Target: DUF1905 domain-containing protein from Sphingomonadales, possibly a single domain of it: MRLTGAAMDYFPFAFTGLVEHHDLGTYRYTVLWLPDEIAGQLPLAEHPRLRISGELNDQPCTGAWQPSRGRWYLMLGKPLLKATGLSVDCFATLRFRVEPQDEVDMPPLLAQALEGNRAAAERWAMLTPGKQRAICHHVLSAKTGATVARRIAQAVLWLETQETDLRQLPKMKTDDG

Starting design, a 63-residue minibinder: MKYFKSFEEIVEFFKKLESILGLFYTFDDIYDYLVKEYGATEDELEEFYFAFHQYKDYLDEQQ

The predicted pose of the binder on its target:
């Protein structure tokens, strides 16, 4: 059940790797590739996009290991690159842990607002953990109390009134030449 | 061959997606759609994942 000896180590996985470009044509992103030996220790078969938290060169980060042709990478976003000063061809040390894949870090004020609104709370309970986390992140990333309040109100209203029909999404594949 | 031929196509796609899904969608929300409705391959899913993050970076720059 618990990791042997790792219960005392908040970040039981660590490695140093090269910061690289990952280029898919139209765009490229800065990534860190997961060493194969560590990949073999992770539940990647059960969780195709395995959520983690950690520190990149001592800067807090979160993300998910993304699959790519039998390997996995962590995308390094612009805020994290700015905070670390990293760029391509730098070496970086990542220390991380696997997050609970189904749990959500609920802001207390959002929880309070949901308790006061049955319709929104019911819709909240029907969301995937990923969608719940996106809403929580939107609220938690606010820099002022006024913005926090506004984002909570936006989330509650969206939950009360959402009429999403996925069948209306834009056609993703086309054979037009 | 890239699914999106330009950054403008990425912006148009995700703006349309937002009009349908609302403010609080994640890549997970479109992942199931891509797999189930379009039979997206692993390579195509990766392309859309990059496009999603490029769109999010674009939104941050508009602030």
């Amino acid at each position: 059940m618990r990791l042997t000896g790792a219960a005392m180590d908040y970040f039981p996985f660590a490695f140093t790797g090269l910061v690289e470009h990952h280029d898919l044509g139209t765009y490229r992103y800065t990534v860190l590739w997961l060493p194969d030996e560590i990949a073999g220790q992770l539940p990647l078969a059960e969780h195709p996009r395995l959520r983690i938290s950690g520190e990149l060169n001592d800067q807090p980060c979160t993300g998910a290991w993304q699959p790519s042709r039998g390997r996995w990478y962590l995308m390094l976003g612009k805020p994290l690159l700015k905070a670390t000063g990293l760029s391509v061809d730098c070496f970086a040390t990542l220390r991380f842990r696997v997050e609970p894949q189904d749990e959500v870090d609920m802001p207390p004020l959002l929880a309070q607002a949901l308790e006061g609104n049955r319709a929104a709370a019911e819709r909240w309970a029907m969301l995937t953990p990923g969608k719940q986390r996106a809403i929580c992140h939107h609220v938690l990333s606010a820099k002022t109390g006024a913005t926090v309040a506004r984002r909570i109100a936006q989330a509650v209203l969206w939950l009360e009134t959402q009429e999403t029909d996925l069948r209306q999404l834009p056609k993703m594949k086309t054979d037009d030449g | 061959m890239k699914y999106f031929k330009s950054f403008e196509e990425i912006v148009e796609f995700f703006k349309k997606l937002e009009s349908i899904l609302g403010l609080f969608y994640t890549f997970d929300d479109i992942y199931d759609y891509l797999v189930k409705e379009y039979g997206a391959t692993e390579d195509e899913l990766e392309e859309f994942y990059f496009a999603f993050h490029q769109y999010k970076d674009y939104l941050d720059e508009q602030q």

Every structure and binding effect described here is computed, not measured.

## Candidate 1

Applied to the starting design, D28Y, A40D and E46L are predicted to be detrimental to binding. The variant has no reliable pose, so only the old contacts offer clues. Binder Asp28 forms a salt bridge with target Arg49, and binder Glu46 hydrogen-bonds to target His22, Ser68 and Tyr73. Tyrosine removes the first charge, and leucine's side chain cannot hydrogen-bond, so either could be costly. Binder Ala40 has no steady contact to lose.

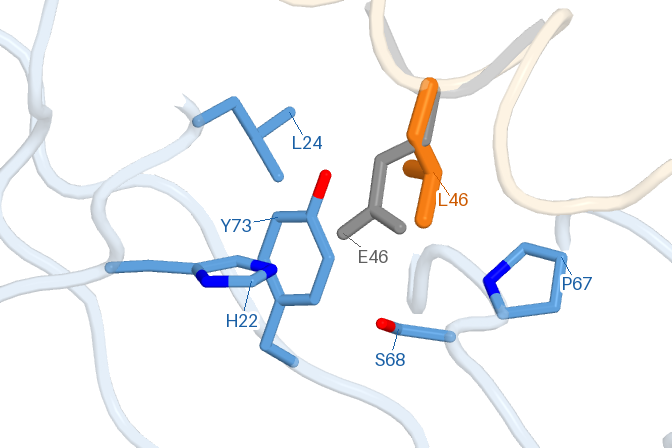
E46L laid onto the earlier pose (old side chain gray, new orange), with target His22, Ser68 and Tyr73 in blue. These views use one predicted model apiece and draw its polar contacts as dashes; some don't hold up in repeat predictions, and the text doesn't count them.

## Candidate 2

With D29Q and Y49H, engagement with the target likely fades. No dependable complex emerges. Glutamine cannot keep binder Asp29's salt bridge to target Lys131, and histidine offers less surface than binder Tyr49 lays against target Gln66, Tyr73 and Met75. Either loss might be responsible.

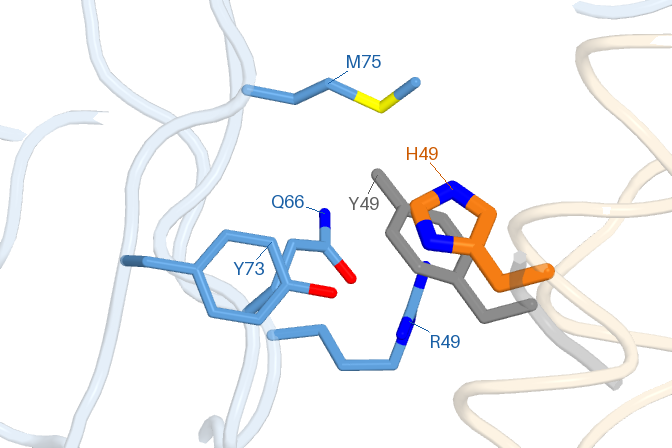
Y49H beside target Gln66, Tyr73 and Met75.

## Candidate 3

For F48Y with A51E, predicted affinity is lower than the working design's. The variant's placement is uncertain. In the binder's third helix, Phe48 rests on target Met172 and Ala51 on target Tyr27. Adding a hydroxyl to one and a long, charged side chain to the other may disturb this packing.

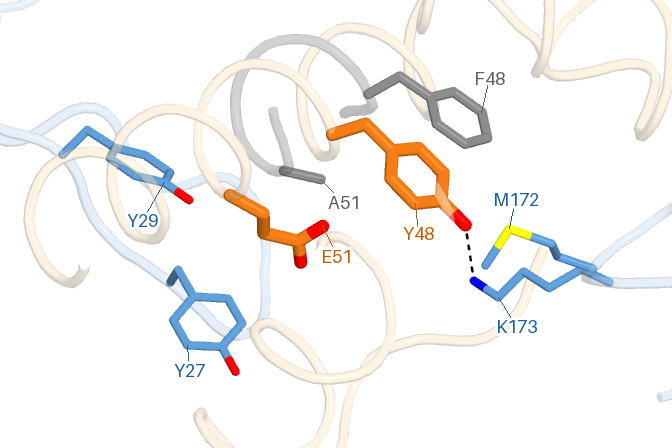
A51E and F48Y near target Tyr27 and Met172.

## Candidate 4

Modelled with the target, the F13Y and Y38G variant seems no different as a binder. Binder Tyr13 hydrogen-bonds to the backbone of target Pro170 but leaves Met172. Binder Gly38 gives up the old tyrosine's contacts with target Lys171, Met172 and Lys173. Those contacts may be dispensable, or the new bond may compensate. Neither mutation is kept.

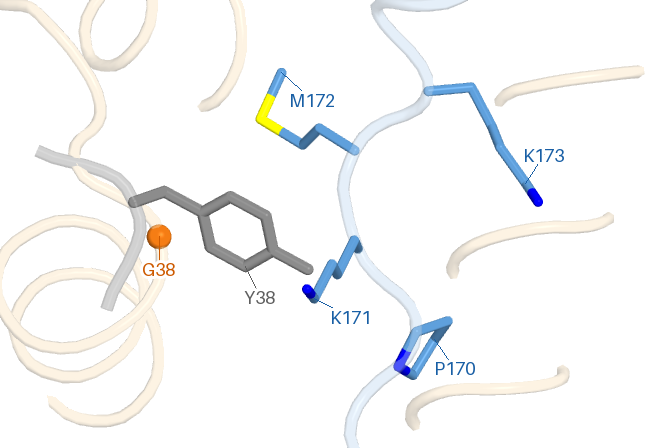
Y38G alongside target Lys171, Met172 and Lys173.

## Candidate 5

S6A and E46H are predicted to be neutral for binding. Binder position 6 has no steady contact in either form. Binder His46 loses the hydrogen bonds to target His22 and Ser68, but keeps the one to Tyr73 and adds one to the Pro67 backbone. This site apparently accepts a compact polar ring in place of an acid. The starting design stays.

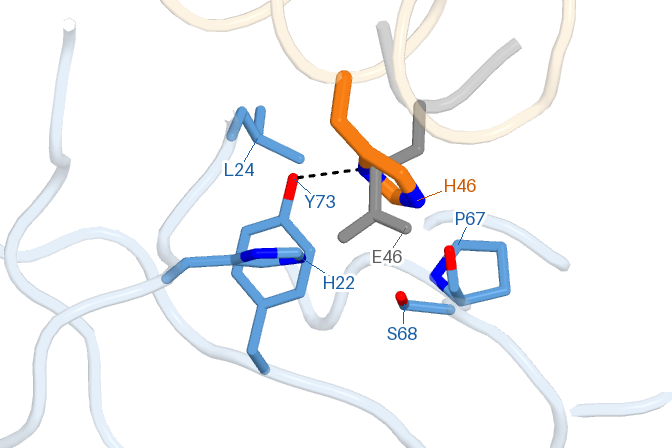
E46H among target His22, Pro67, Ser68 and Tyr73.

## Candidate 6

The K2L and F24E variant's hold on the target likely weakens. It finds no convincing pose. Binder Lys2 only rests on target Thr26, whereas Phe24, in a binder loop, nestles against target Ile135, His138, Gln154, Ala155 and Trp158. Putting a charge into that largely hydrophobic site is the more plausible cause, though it is not tested alone.

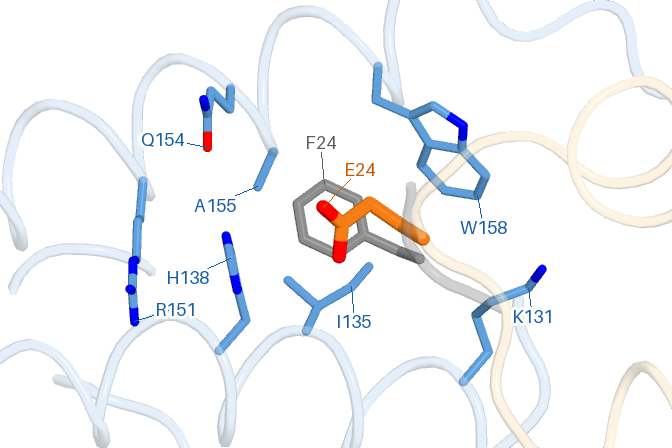
F24E laid onto the earlier pose, near target Ile135, His138 and Trp158.

## Candidate 7

Expected affinity with F13L and F27M is similar to the working design's. Binder Leu13 still touches target Met172 but not Pro170, and binder Met27 loses the ring's contact with target Arg49. Elsewhere, binder Phe4 picks up target Tyr27. Neither replaced ring seems essential here, and the mutations are not adopted.

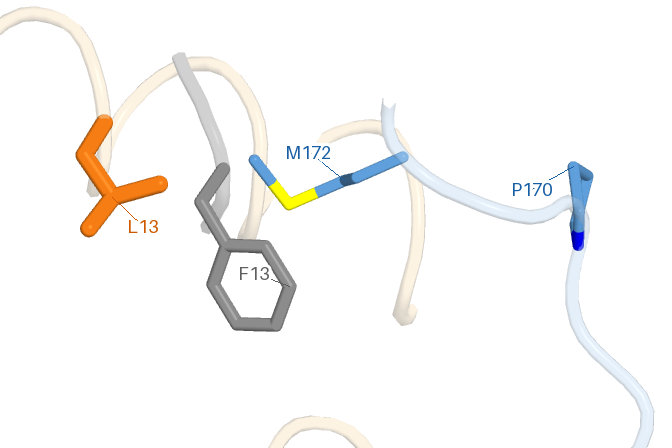
F13L next to target Pro170 and Met172.

## Candidate 8

The variant with K2L and E46Y appears in modelling to be a weaker binder. Its position on the target is unresolved. Tyrosine can hydrogen-bond, but it may be too large for the space binder Glu46 fills between target His22, Ser68 and Tyr73. K2L also appears in candidate 6, so it could contribute to both results.

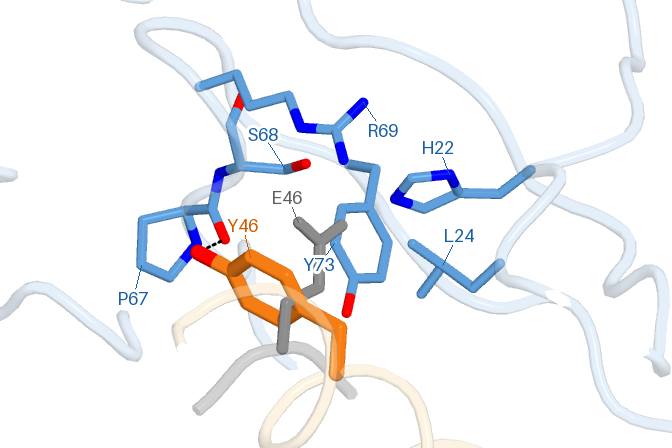
E46Y with target His22, Leu24, Ser68 and Tyr73.

## Candidate 9

Y33I and E42D are predicted to leave binding about the same. Binder Ile33 still packs against target Leu169, but loses tyrosine's hydrogen bond to that backbone and its contact with Leu166. Binder Glu37 and Tyr38 now reach Leu169, perhaps compensating. Shortening binder Glu42 removes only glancing contacts with target Pro67, Ser68 and Arg69. The working design is unchanged.

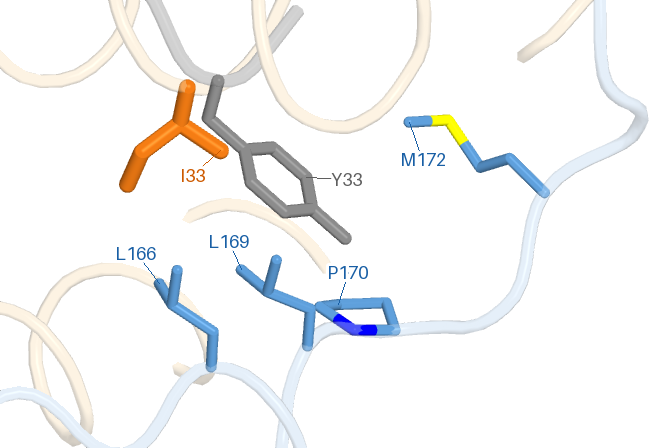
Y33I near target Leu166 and Leu169.

## Candidate 10

With L23P, E46D and F50I, engagement likely intensifies greatly. Binder Asp46 keeps the hydrogen bonds to target His22, Ser68 and Tyr73 using a shorter, less flexible side chain. Binder Ile50 retains target His22, Leu24 and Tyr27 while releasing Tyr29, Tyr73 and Met75. Binder Pro23 sheds marginal contacts and may stiffen the loop leading to Phe24.

Binder Gln54 also gains a hydrogen bond to the backbone of target Arg28, suggesting that the smaller side chains let the third helix seat better. No mutation can be credited alone, and all three enter the working design.

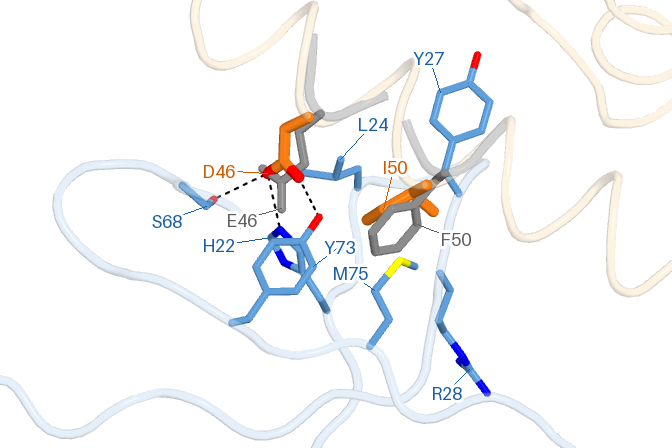
E46D and F50I against target His22, Leu24, Tyr27, Ser68 and Tyr73.

## Candidate 11

Predicted affinity with F4V, F24E and H53W is far lower than the new working design's. No trustworthy pose results. Binder Phe4's ring is lost from target Tyr27, and a charge again replaces binder Phe24 against target Ile135, His138 and Trp158. Tryptophan may also crowd target Tyr29 and Met75, where binder His53 sits. The repeat adds to the suspicion of F24E without isolating it.

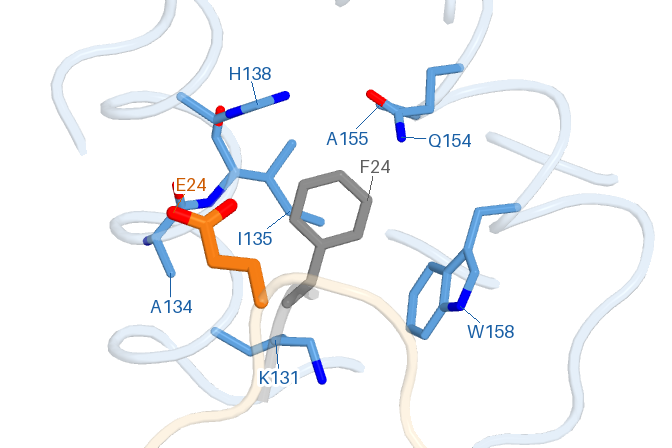
F24E laid onto the earlier pose, facing target Ile135, His138 and Trp158.

## Candidate 12

In the modelled complex, Y25H, D43R and I50V seem to make a weaker binder. Binder Arg43 replaces a salt bridge to target Arg69 with like charges close together, and the smaller binder Val50 no longer reaches target His22. Binder His25 picks up target His137, but its neighbour Phe24 comes away from target Ile135, His138 and Trp158. Repulsion and lost packing could both contribute.

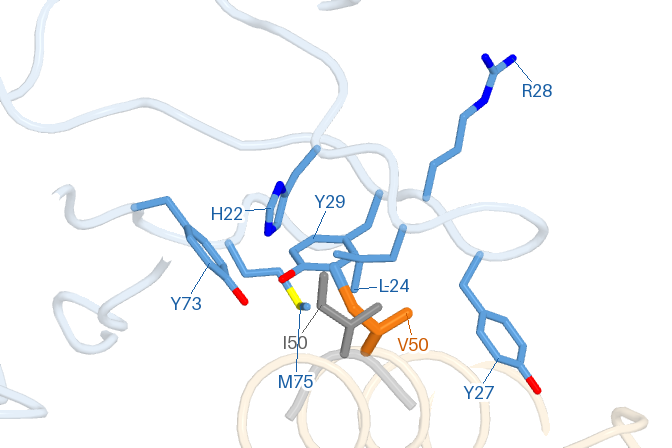
I50V beside target His22, Leu24 and Tyr27.

## Candidate 13

Y3L, D46G and F48N are predicted to be strongly detrimental. Binder Gly46 hydrogen-bonds to target Tyr73 through its backbone, but loses aspartate's bonds to His22 and Ser68 and all its packing. Glycine also tends to destabilize helices. Binder Leu3 and Asn48 both lose target Met172, so the blame cannot be assigned to one mutation.

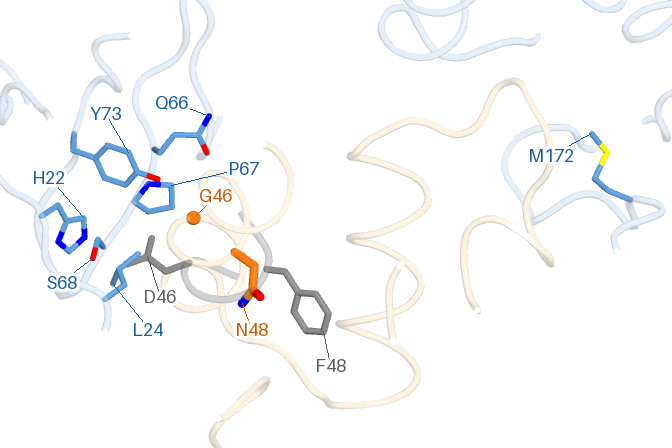
D46G and F48N with target His22, Ser68, Tyr73 and Met172.

## Candidate 14

The F4Y and F24Y variant's engagement likely remains steady. Binder Tyr4 keeps its backbone hydrogen bond to target Tyr27 but not its packing. Binder Tyr24 loses its contacts with target Lys131, yet stays against Ile135, His138 and Trp158 and adds Ala155. That site seems to accept either aromatic ring. The working design keeps both phenylalanines.

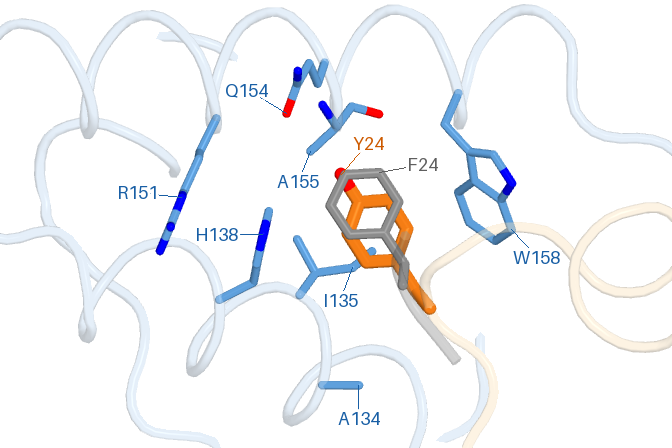
F24Y among target Ile135, His138, Ala155 and Trp158.

## Candidate 15

With F27Y and H53N, computed affinity is higher than the working design's. The mutated residues keep their partners: binder Tyr27 packs against target Arg49, and binder Asn53 against target Tyr29 and Met75, so their own contacts do not explain the gain. Elsewhere, binder Leu21 gains a backbone hydrogen bond to target Lys131, while binder Phe24 and Thr26 reach target Ala155 and Ala134, respectively. This region may be seated better. Both mutations carry forward.

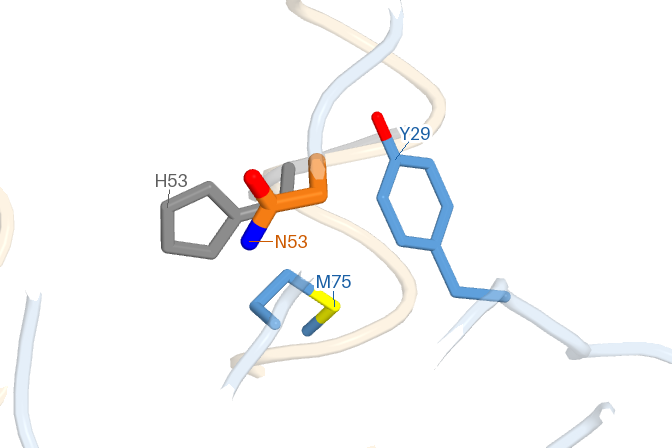
H53N beside target Tyr29 and Met75.

## Candidate 16

The D29W and D57E variant is seemingly a weaker binder in the model. Binder Trp29 spreads over target Lys131, Ala134, Ile135 and Trp158, but loses aspartate's hydrogen bonds to Thr128 and the Lys131 backbone. Binder Leu21 and Phe24 lose their backbone bonds to Lys131 too. Binder Glu57 preserves its contacts with target Tyr29 and Lys78 and adds a bond to the Lys78 backbone. Tryptophan is thus the likelier cause, its extra packing apparently a poor trade for the polar network.

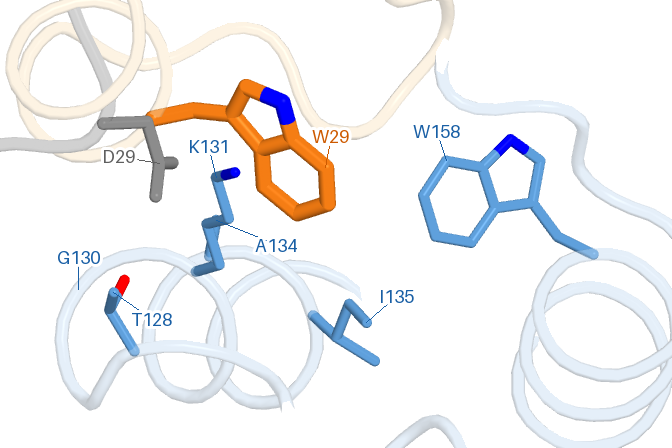
D29W near target Thr128, Lys131, Ile135 and Trp158.

## Candidate 17

Applied to the working design, Y3I and E47M are predicted to benefit binding. Binder Ile3 leaves target Met172 and only grazes target Tyr27. Binder Met47 keeps glutamate's contact with target Tyr27 and adds Leu24. A flexible, nonpolar side chain plausibly suits this hydrophobic patch better than an acid, although Y3I may contribute. Both mutations are kept.

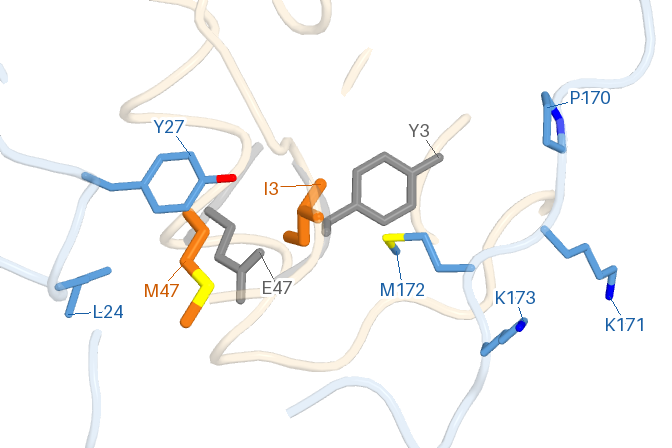
Y3I and E47M with target Leu24, Tyr27 and Met172.

## Candidate 18

With A40Q and E42P, engagement likely fades sharply. The local contacts explain little: binder position 40 has no steady partner before or after, and binder Glu42 only brushes target Pro67 and Arg69. The mutations may instead alter the turn into the third helix. Farther away, binder Leu21 loses its backbone bond to target Lys131 and binder Asp28 its salt bridge to target Arg133, though binder Asp29 gains one to Lys131.

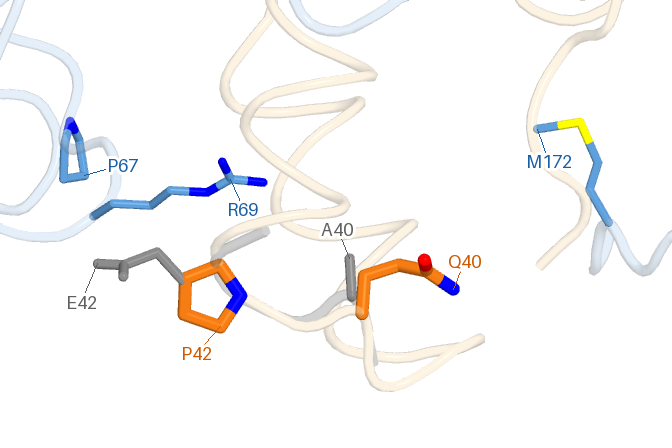
E42P and A40Q, with target Pro67, Arg69 and Met172.

## The final design

Candidate 17 is the best overall, predicted to bind far better than the start and with a confidently modelled interface. It carries Y3I, L23P, F27Y, E46D, E47M, F50I and H53N.

Final sequence: MKIFKSFEEIVEFFKKLESILGPFYTYDDIYDYLVKEYGATEDELDMFYIAFNQYKDYLDEQQ

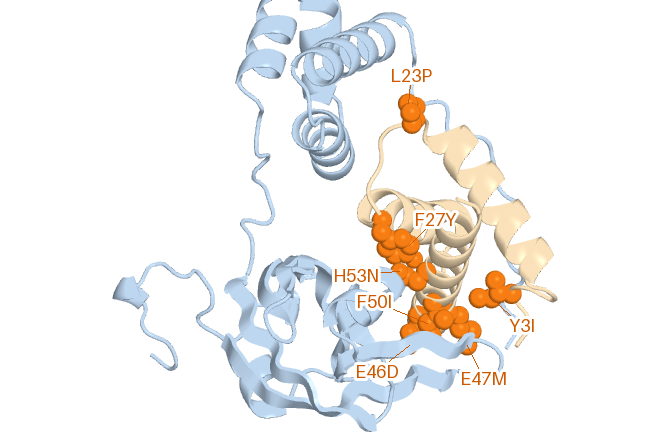
The whole final complex, target pale blue and binder pale orange, with side chains that differ from the start as orange spheres.

## What this target wants

The predictions favor two main contact regions, though mutations always came in groups and individual preferences are inferred. Along the binder's third helix, they favor aspartate at 46 to hydrogen-bond with target His22, Ser68 and Tyr73, and methionine at 47 and isoleucine at 50 to cover target Leu24 and Tyr27. Binder Tyr49 and a compact Asn53 pack around target Met75, while acids at 43 and 61 pair with target Arg69 and Lys78.

In the other region, they favor phenylalanine or tyrosine at binder position 24, against target Ile135, His138 and Trp158. Binder Asp28 pairs with target Arg49 and Arg133, and binder Asp29 hydrogen-bonds to target Thr128 and the Lys131 backbone. Contacts with target Leu166 through Lys173 seem less important and are absent from the final interface.

The predictions argue against an acid at binder position 24 or 51, a positive charge at 43, tryptophan at 29 or 53, and leucine, tyrosine or glycine at 46. They also disfavor A40Q with E42P, even though those positions hardly meet the target.